The starting design is a 67-residue helical minibinder that rests its second and fourth helices and its C-terminal tail against the target, an abasic site processing protein from Actinomycetota.

Target sequence: MCGRFVQAGSLQQLSTLLNVTVDDLSATPQARYNIAPAAIVAALCDRNDHLTVAQFEWGLIPSWTKDPSIGQRLVNARAETVWEKPSFRAAIRSSRVVVPADGFFEWSPARRDGPRGRNGKPVKEPHYFTRGDEQPMLLGGISSLWRNPLDAEDMRHTLCLLTTAANPTMQRIHHRMPVIIEASGVEQWLVTSEHDAREALDHVLTPASEEVLVEHVVSTEVNNSRNEGKHLIAPTDESQTTLF

Starting binder sequence: MTDEEKFLERLKKAKNVDDLDILILKFAGKLSPETKRRIVKDVGNEEFENFFEEFWEDNFAWLYEEQ

Modelled complex:
Amino acid sequence: MCGRFVQAGSLQQLSTLLNVTVDDLSATPQARYNIAPAAIVAALCDRNDHLTVAQFEWGLIPSWTKDPSIGQRLVNARAETVWEKPSFRAAIRSSRVVVPADGFFEWSPARRDGPRGRNGKPVKEPHYFTRGDEQPMLLGGISSLWRNPLDAEDMRHTLCLLTTAANPTMQRIHHRMPVIIEASGVEQWLVTSEHDAREALDHVLTPASEEVLVEHVVSTEVNNSRNEGKHLIAPTDESQTTLF
Amino acid sequence: MTDEEKFLERLKKAKNVDDLDILILKFAGKLSPETKRRIVKDVGNEEFENFFEEFWEDNFAWLYEEQ
């Protein structure tokens, strides 16, 4: 699953890369190095035939949902079933987004000689993934507008991230990876009509090629989603460990 | 009756994975990892078991990285 990512410089890089005007960043967003589900995130979407960066709650609420407590729970949608599942099939057809990220985190299984938690037991090991070509990572997502049936002024713009099978490089760490949109495909991904979407876009939902991603191990400090700071993406430094 | 007990009662009435997709939204934030293990053991339908394994991984696995 894709459950943590970084938006620090990627939004400005996306604007420059795609020549897209950002509608509502009059206050420059603060860099965030440990974005978890339920956070408000920036994403590129098509609104009225105009590409726009907007804010979304990460936790898709299907538009037909009656219970307002649910929305923070749909974090990922699997590409393999997204066209058919009731929670996702309308959104993938008509409400696609691109989430710019500097990179994302994923955890490899705990190992005996690996990092340990406060209780002294092995914990999963975090890796930070970026593009090898230093371009912003463009995560494929889907969105929904949920309107509270009990309060017409309570509307939530929500999204979830798309996942696919891991490519062989990613498989050494985890069996799923995010859907990664290439910059050249962003416009088609966002503006293809509902009627044409499955035929035109299903090929986009496949794993990125192995050379797209590079990774390094980071401190387990990132494991706590309340921790924040640029140091969370720094490689683990073995030379500092040996200085005692 | 607890929310997990309500979920399990409705699960017995589900006819297909689309019913599960709708049902789980009502209870998603209230299902514990222990309930995940119970659902897998108790359902006896491989398609339903696969659905729950995937749902839990996709929406709740991030909670276990907080150590």
């Amino acid at each position: 699953m894709c459950g943590r990512f970084v938006q620090a410089g990627s939004l400005q890089q996306l604007s420059t890369l795609l020549n897209v005007t950002v509608d509502d960043l009059s206050a420059t967003p603060q860099a965030r190095y440990n974005i978890a589900p339920a956070a408000i995130v920036a994403a590129l979407c098509d609104r009225n035939d105009h590409l726009t960066v907007a804010q979304f709650e990460w936790g898709l609420i299907p538009s037909w949902t009656k219970d307002p407590s649910i929305g923070q729970r749909l974090v990922n949608a699997r590409a393999e079933t997204v066209w058919e599942k009731p929670s996702f099939r309308a959104a993938i057809r008509s409400s696609r987004v691109v989430v710019p990220a500097d990179g994302f985190f994923e955890w490899s299984p705990a190992r005996r000689d690996g990092p340990r938690g406060r209780n002294g037991k092995p914990v999963k090991e975090p890796h930070y993934f970026t593009r090898g070509d230093e371009q912003p990572m463009l995560l494929g997502g889907i969105s929904s507008l949920w309107r509270n049936p009990l309060d017409a002024e309570d509307m939530r713009h929500t999204l979830c991230l798309l996942t696919t099978a891991a490519n062989p490089t990613m498989q050494r760490i985890h069996h799923r990876m995010p859907v990664i949109i290439e910059a050249s495909g962003v416009e088609q991904w966002l503006v293809t009509s509902e009627h044409d979407a499955r035929e035109a876009l299903d090929h986009v939902l496949t794993p990125a090629s192995e050379e797209v991603l590079v990774e390094h191990v980071v401190s387990t400090e990132v494991n706590n989603s309340r921790n924040e700071g640029k140091h969370l993406i720094a490689p683990t430094d073995e030379s500092q460990t040996t200085l005692f | 009756m607890t929310d997990e007990e309500k979920f399990l009662e409705r699960l017995k009435k589900a006819k297909n994975v689309d019913d599960l997709d709708i049902l789980i939204l009502k209870f998603a934030g209230k299902l514990s990892p222990e309930t995940k293990r119970r659902i897998v053991k108790d359902v006896g339908n491989e398609e339903f078991e696969n659905f729950f394994e995937e749902f839990w991984e996709d929406n709740f696995a991030w909670l276990y990285e907080e150590q």

Helix 2 covers a largely hydrophobic patch formed by target P62, W64, L74 and P86. Helix 4 surrounds target R78 with three acidic residues, E54, E57 and D58, while the tail reaches target W107. All structures and binding effects described here are computed, not measured. Each round mutates the working design, the best binder so far.

Round 1 combines D21->R and E65->Y. In helix 2, D21 lies against target K85 and P86 and hydrogen-bonds to S87; in the tail, E65 touches target W107. The variant is predicted to perform far worse than the working design, and no reliable pose emerges. Arginine beside target K85 may be repelled, although the tyrosine could also contribute.

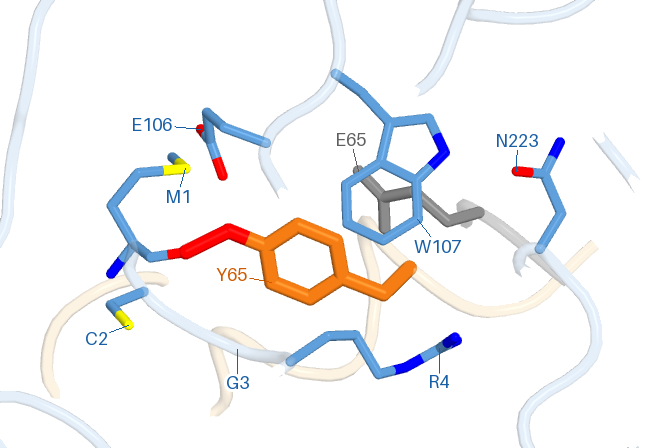
E65->Y near target R4, W107 and N223, with the old side chain gray, the new one orange and target residues blue. Throughout, dashed lines are the polar contacts of just the one model drawn; some don't hold up in repeat predictions, and the text doesn't count them.

Round 2 makes L25->Y and K26->Q in helix 2. L25 nestles against target P62, W64 and L74, while K26 grazes target D67 and I70. The predicted binding outlook is negative. The binder cannot be placed with confidence, perhaps because tyrosine is too large for the leucine's site.

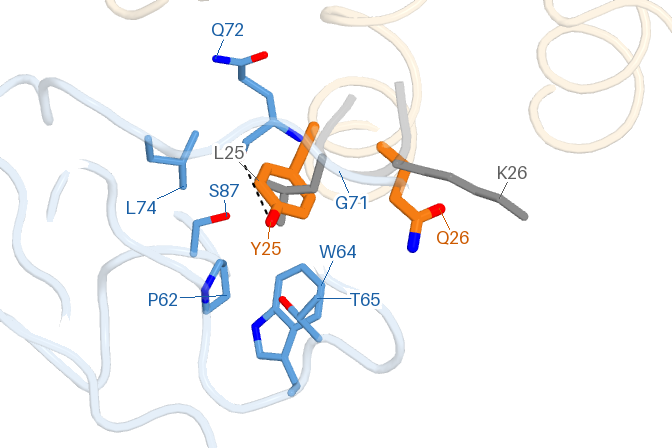
L25->Y and K26->Q near target P62, W64 and L74.

Round 3 pairs A28->Y in helix 2 with D58->Y in helix 4. A28 has no consistent contact, while D58 touches target N76 and forms a salt bridge with R78. The computed outcome for engagement is a large loss. No dependable pose remains, plausibly because a bulky neutral ring replaces a charge partner of target R78.

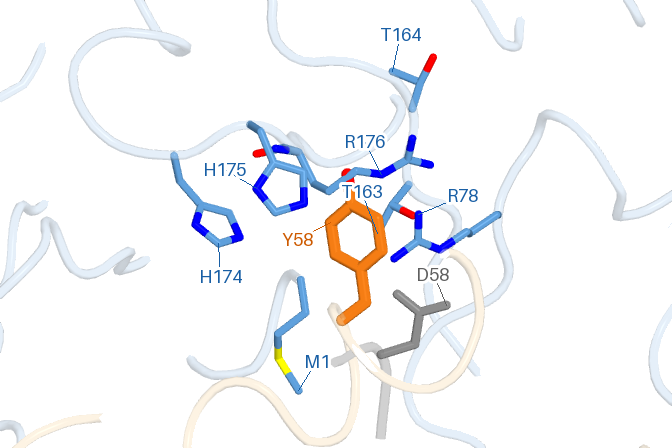
D58->Y, laid onto the earlier design's pose, near target M1, R78 and H175.

Round 4 introduces E54->S and E65->I. E54 forms a salt bridge with target R78, and E65 lies on target W107. Prediction places the variant far above the working design, and both mutations are carried forward. S54 only brushes target R78, while I65 packs against target W107 and N223. Binder K36, E66 and Q67 gain hydrogen bonds to target Q72, N223 and N224, respectively, though binder D21 loses contacts. Isoleucine probably suits the tryptophan ring better than a charged glutamate does.

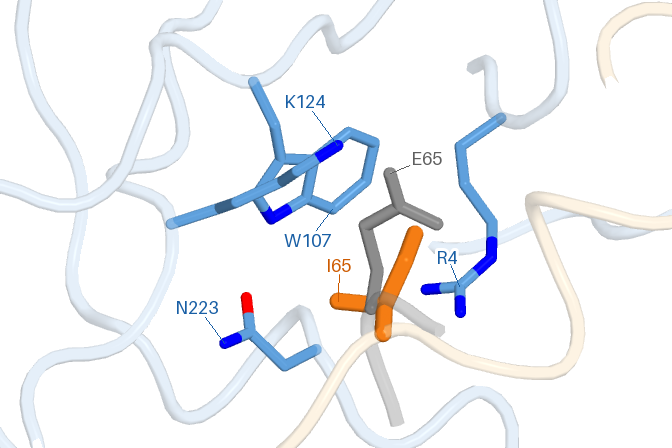
E65->I near target R4, W107 and N223.

Round 5 tests A28->N and Q67->E. A28 now touches target Q72, and the terminal Q67 contacts target R118, N223 and N224. The predicted affinity comes out about even, so neither is kept. N28 still meets target Q72, and E67 forms salt bridges with target R118 and R226. Such pairs at a chain end may barely repay the cost of shedding water and losing mobility.

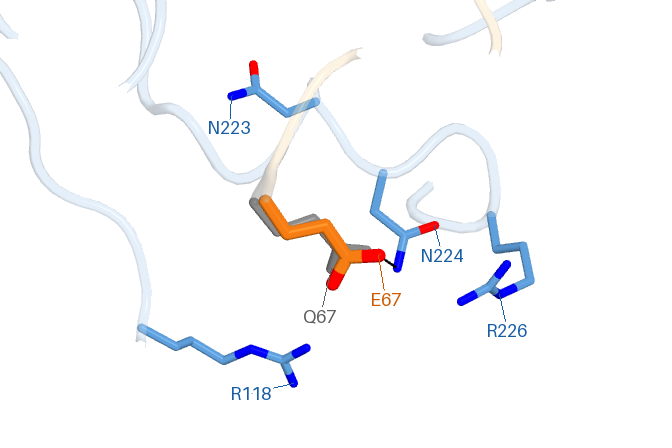
Q67->E near target R118, N224 and R226.

Round 6 combines L25->H and N59->L. L25 sits among target P62, W64, Q72 and L74; N59, in helix 4, touches target L74 and hydrogen-bonds to the backbone of V75. The variant is predicted to perform far worse, with no credible pose. Histidine brings polarity to a greasy patch and a leucine side chain cannot hydrogen-bond, so either could be responsible.

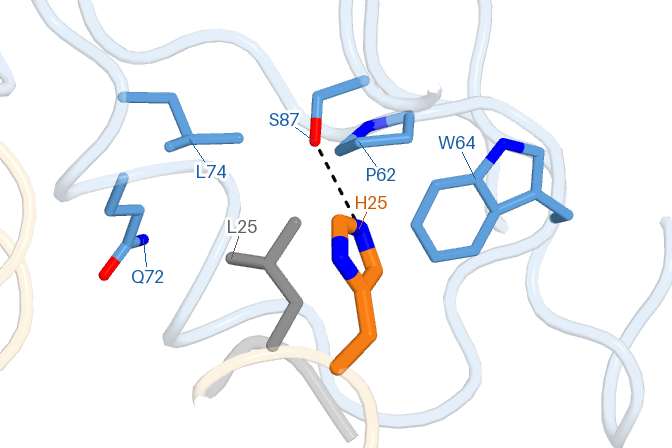
L25->H near target P62, W64, Q72 and L74.

Round 7 makes A28->G and E66->G. A28 rests on target Q72, and the backbone of E66, in the tail, hydrogen-bonds to target N223. The modelled binding outlook is positive, and both glycines are kept. Each touches the target only lightly, but binder G29 gains a backbone-to-backbone hydrogen bond with target I70. Meanwhile, binder I22 leaves target W64 and P86, and binder L25 leaves target P62. Glycine may let the end of helix 2 settle into a new backbone pairing.

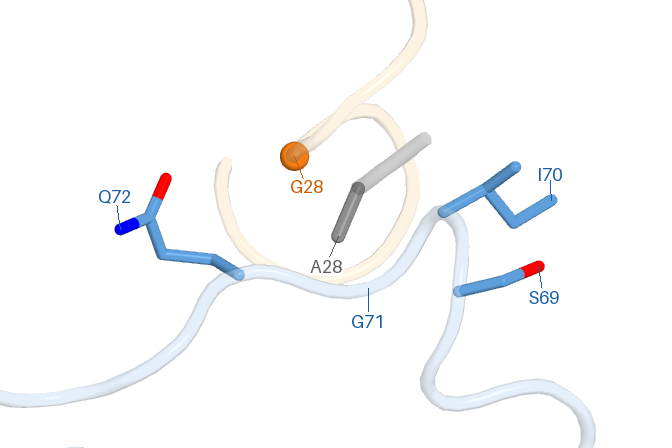
A28->G near target I70, G71 and Q72.

Round 8 introduces F51->D and E57->K in helix 4. F51 leans on target K85, while E57 touches target M1, pairs with R78 and hydrogen-bonds to H175. The predicted result is a large loss of engagement, and the pose becomes uncertain. Reversing the charge beside target R78 is a likely cause, though losing the phenylalanine's packing may matter too.

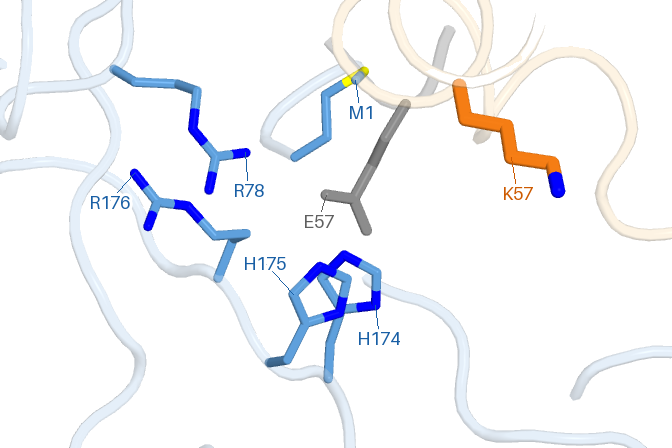
E57->K near target M1, R78 and H175.

Round 9 pairs L8->A in helix 1 with I22->M in helix 2. Neither old residue now makes a lasting target contact. Modelling places the variant above the working design, and both mutations are carried forward. A8 stays out of the interface, M22 reaches target W64, and binder K36 regains its hydrogen bond to target Q72. The longer, flexible methionine probably recovers packing that isoleucine had lost, although its effect is not isolated.

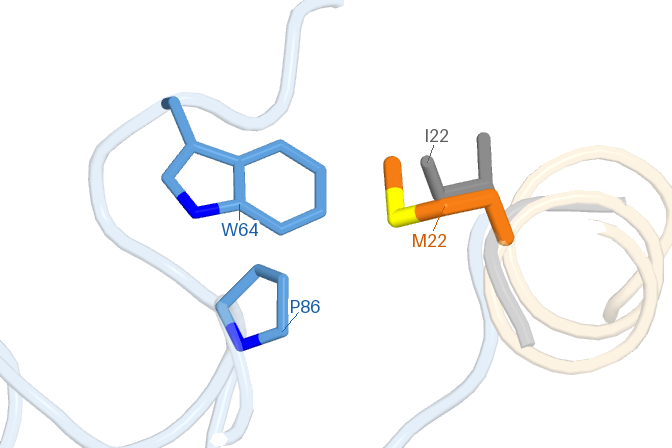
I22->M near target W64 and P86.

Round 10 tests N50->K and the reversion S54->E in helix 4. N50 has no regular partner, and S54 skims target R78. The expected affinity comes out about even, and the working design stands. K50 makes no stable contact, while E54 restores the salt bridge with target R78. That bridge therefore seems dispensable, which suggests that I65 drove the gain in round 4.

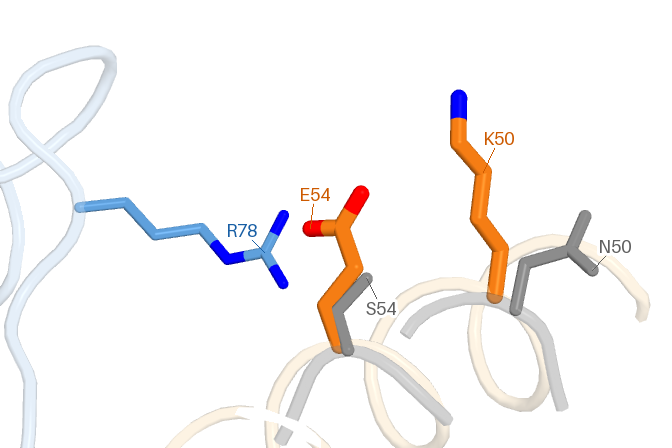
S54->E and N50->K with target R78.

Round 11 combines N59->V and I65->N. N59 engages target L74 and the V75 backbone, while I65 lies against target R4, W107 and N223. The variant is predicted to perform far worse and has no trustworthy pose. The likely costs are a lost side-chain hydrogen bond at position 59 and reduced hydrophobic packing at position 65.

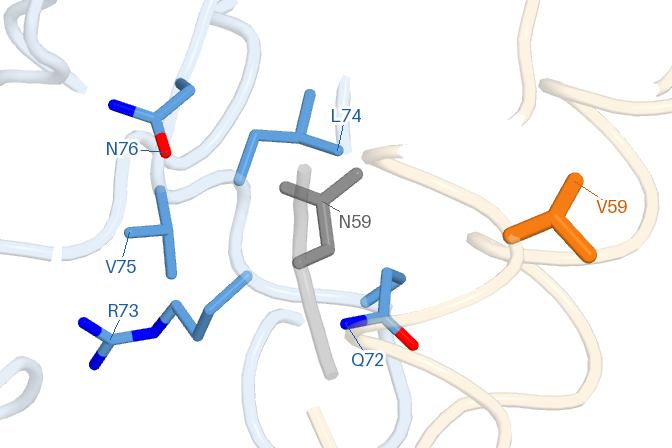
N59->V, laid onto the earlier design's pose, near target L74, V75 and N76.

Round 12 makes K26->M and G28->L. K26 has no persistent contact, and G28 lightly touches target I70, G71 and Q72. The computed binding outlook is negative. M26 finds no partner, and L28 merely grazes target D67 and Q72. Binder L25, F55 and F60 all lose contact with target Q72, though binder P33 gains it. The leucine may disturb how this glutamine sits against the binder.

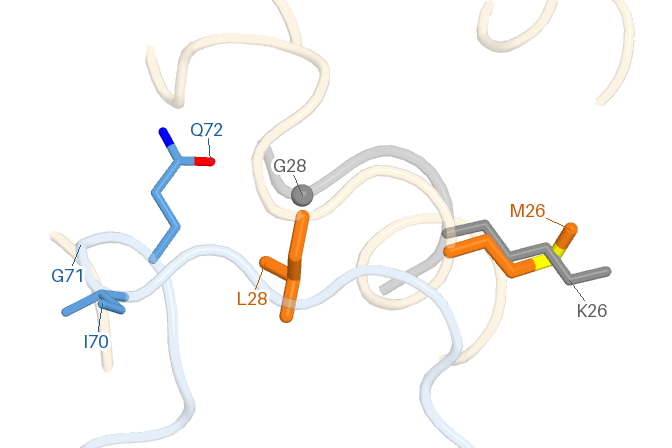
G28->L and K26->M with target I70, G71 and Q72.

Round 13 introduces E57->F and A61->Y in helix 4. E57 bonds with target R78 and H175, while A61 just reaches target M1. The predicted outcome for engagement is a large loss. F57 lies against target M1, H174 and H175, and Y61 against target M1 and K124. This added packing apparently cannot replace the glutamate's salt bridge and hydrogen bond.

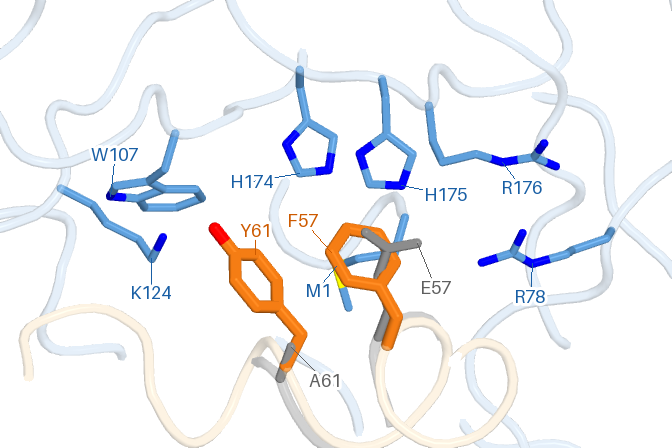
E57->F and A61->Y near target M1, R78, K124 and H175.

Round 14 pairs L25->K with G66->Y. L25 contacts target W64, Q72 and L74, and G66 brushes target N223. Prediction places the variant far below the working design, without a reliable pose. Burying a charge in the hydrophobic patch is the likelier problem, though the tail may also resist a large ring.

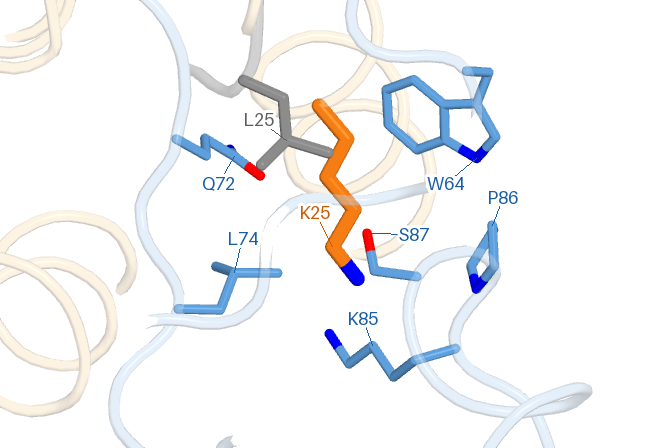
L25->K near target W64, Q72 and L74.

Round 15 tests K30->Q and D58->I. K30, in helix 2, skims target I70, while D58 touches target N76 and pairs with R78. The predicted affinity comes out far behind, and the binder's placement is uncertain. As in round 3, removing the aspartate beside target R78 is the probable cause.

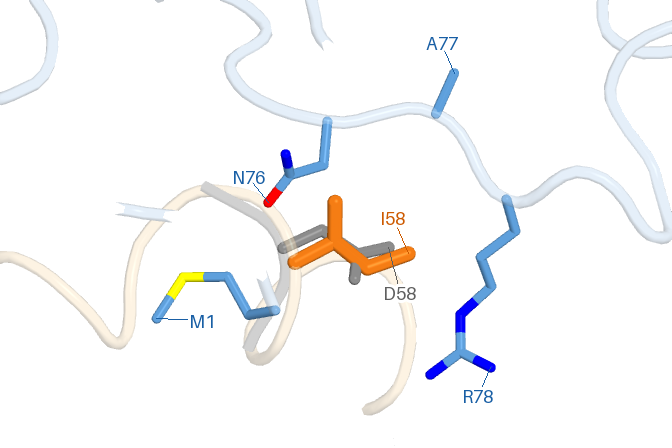
D58->I near target N76 and R78.

The best design overall is the one from round 9. It carries L8->A, I22->M, A28->G, E54->S, E65->I and E66->G, has a confidently modelled interface, and is predicted to bind far better than the start.

Final binder sequence: MTDEEKFAERLKKAKNVDDLDMLILKFGGKLSPETKRRIVKDVGNEEFENFFESFWEDNFAWLYIGQ

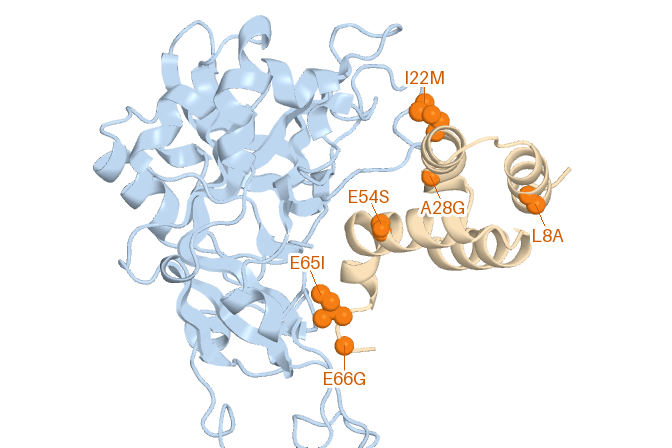
The final complex, with the target pale blue, the binder pale orange and side chains that differ from the start as orange spheres.

The predictions favor a binder with a polar center flanked by hydrophobic contacts. At the center, acidic E57 and D58 pair with target R78, and the amide of N59 bonds to the backbone of target V75. On one side, binder M22, L25 and F55 cover the patch around target W64 and L74, with binder K36 and F60 meeting target Q72. On the other, binder W62 rests on target M1, A36 and P37, and aliphatic I65 on target W107. Glycines at binder positions 28 and 66 are favored together.

The predictions argue against polar or bulky replacements for L25, removing the acid at 57 or 58, hydrophobic replacements for N59, and large side chains at 28. Extra salt bridges from binder positions 54 and 67 bring no evident gain. Because the mutations come in pairs, these single-position preferences remain inferences, firmest where several rounds agree.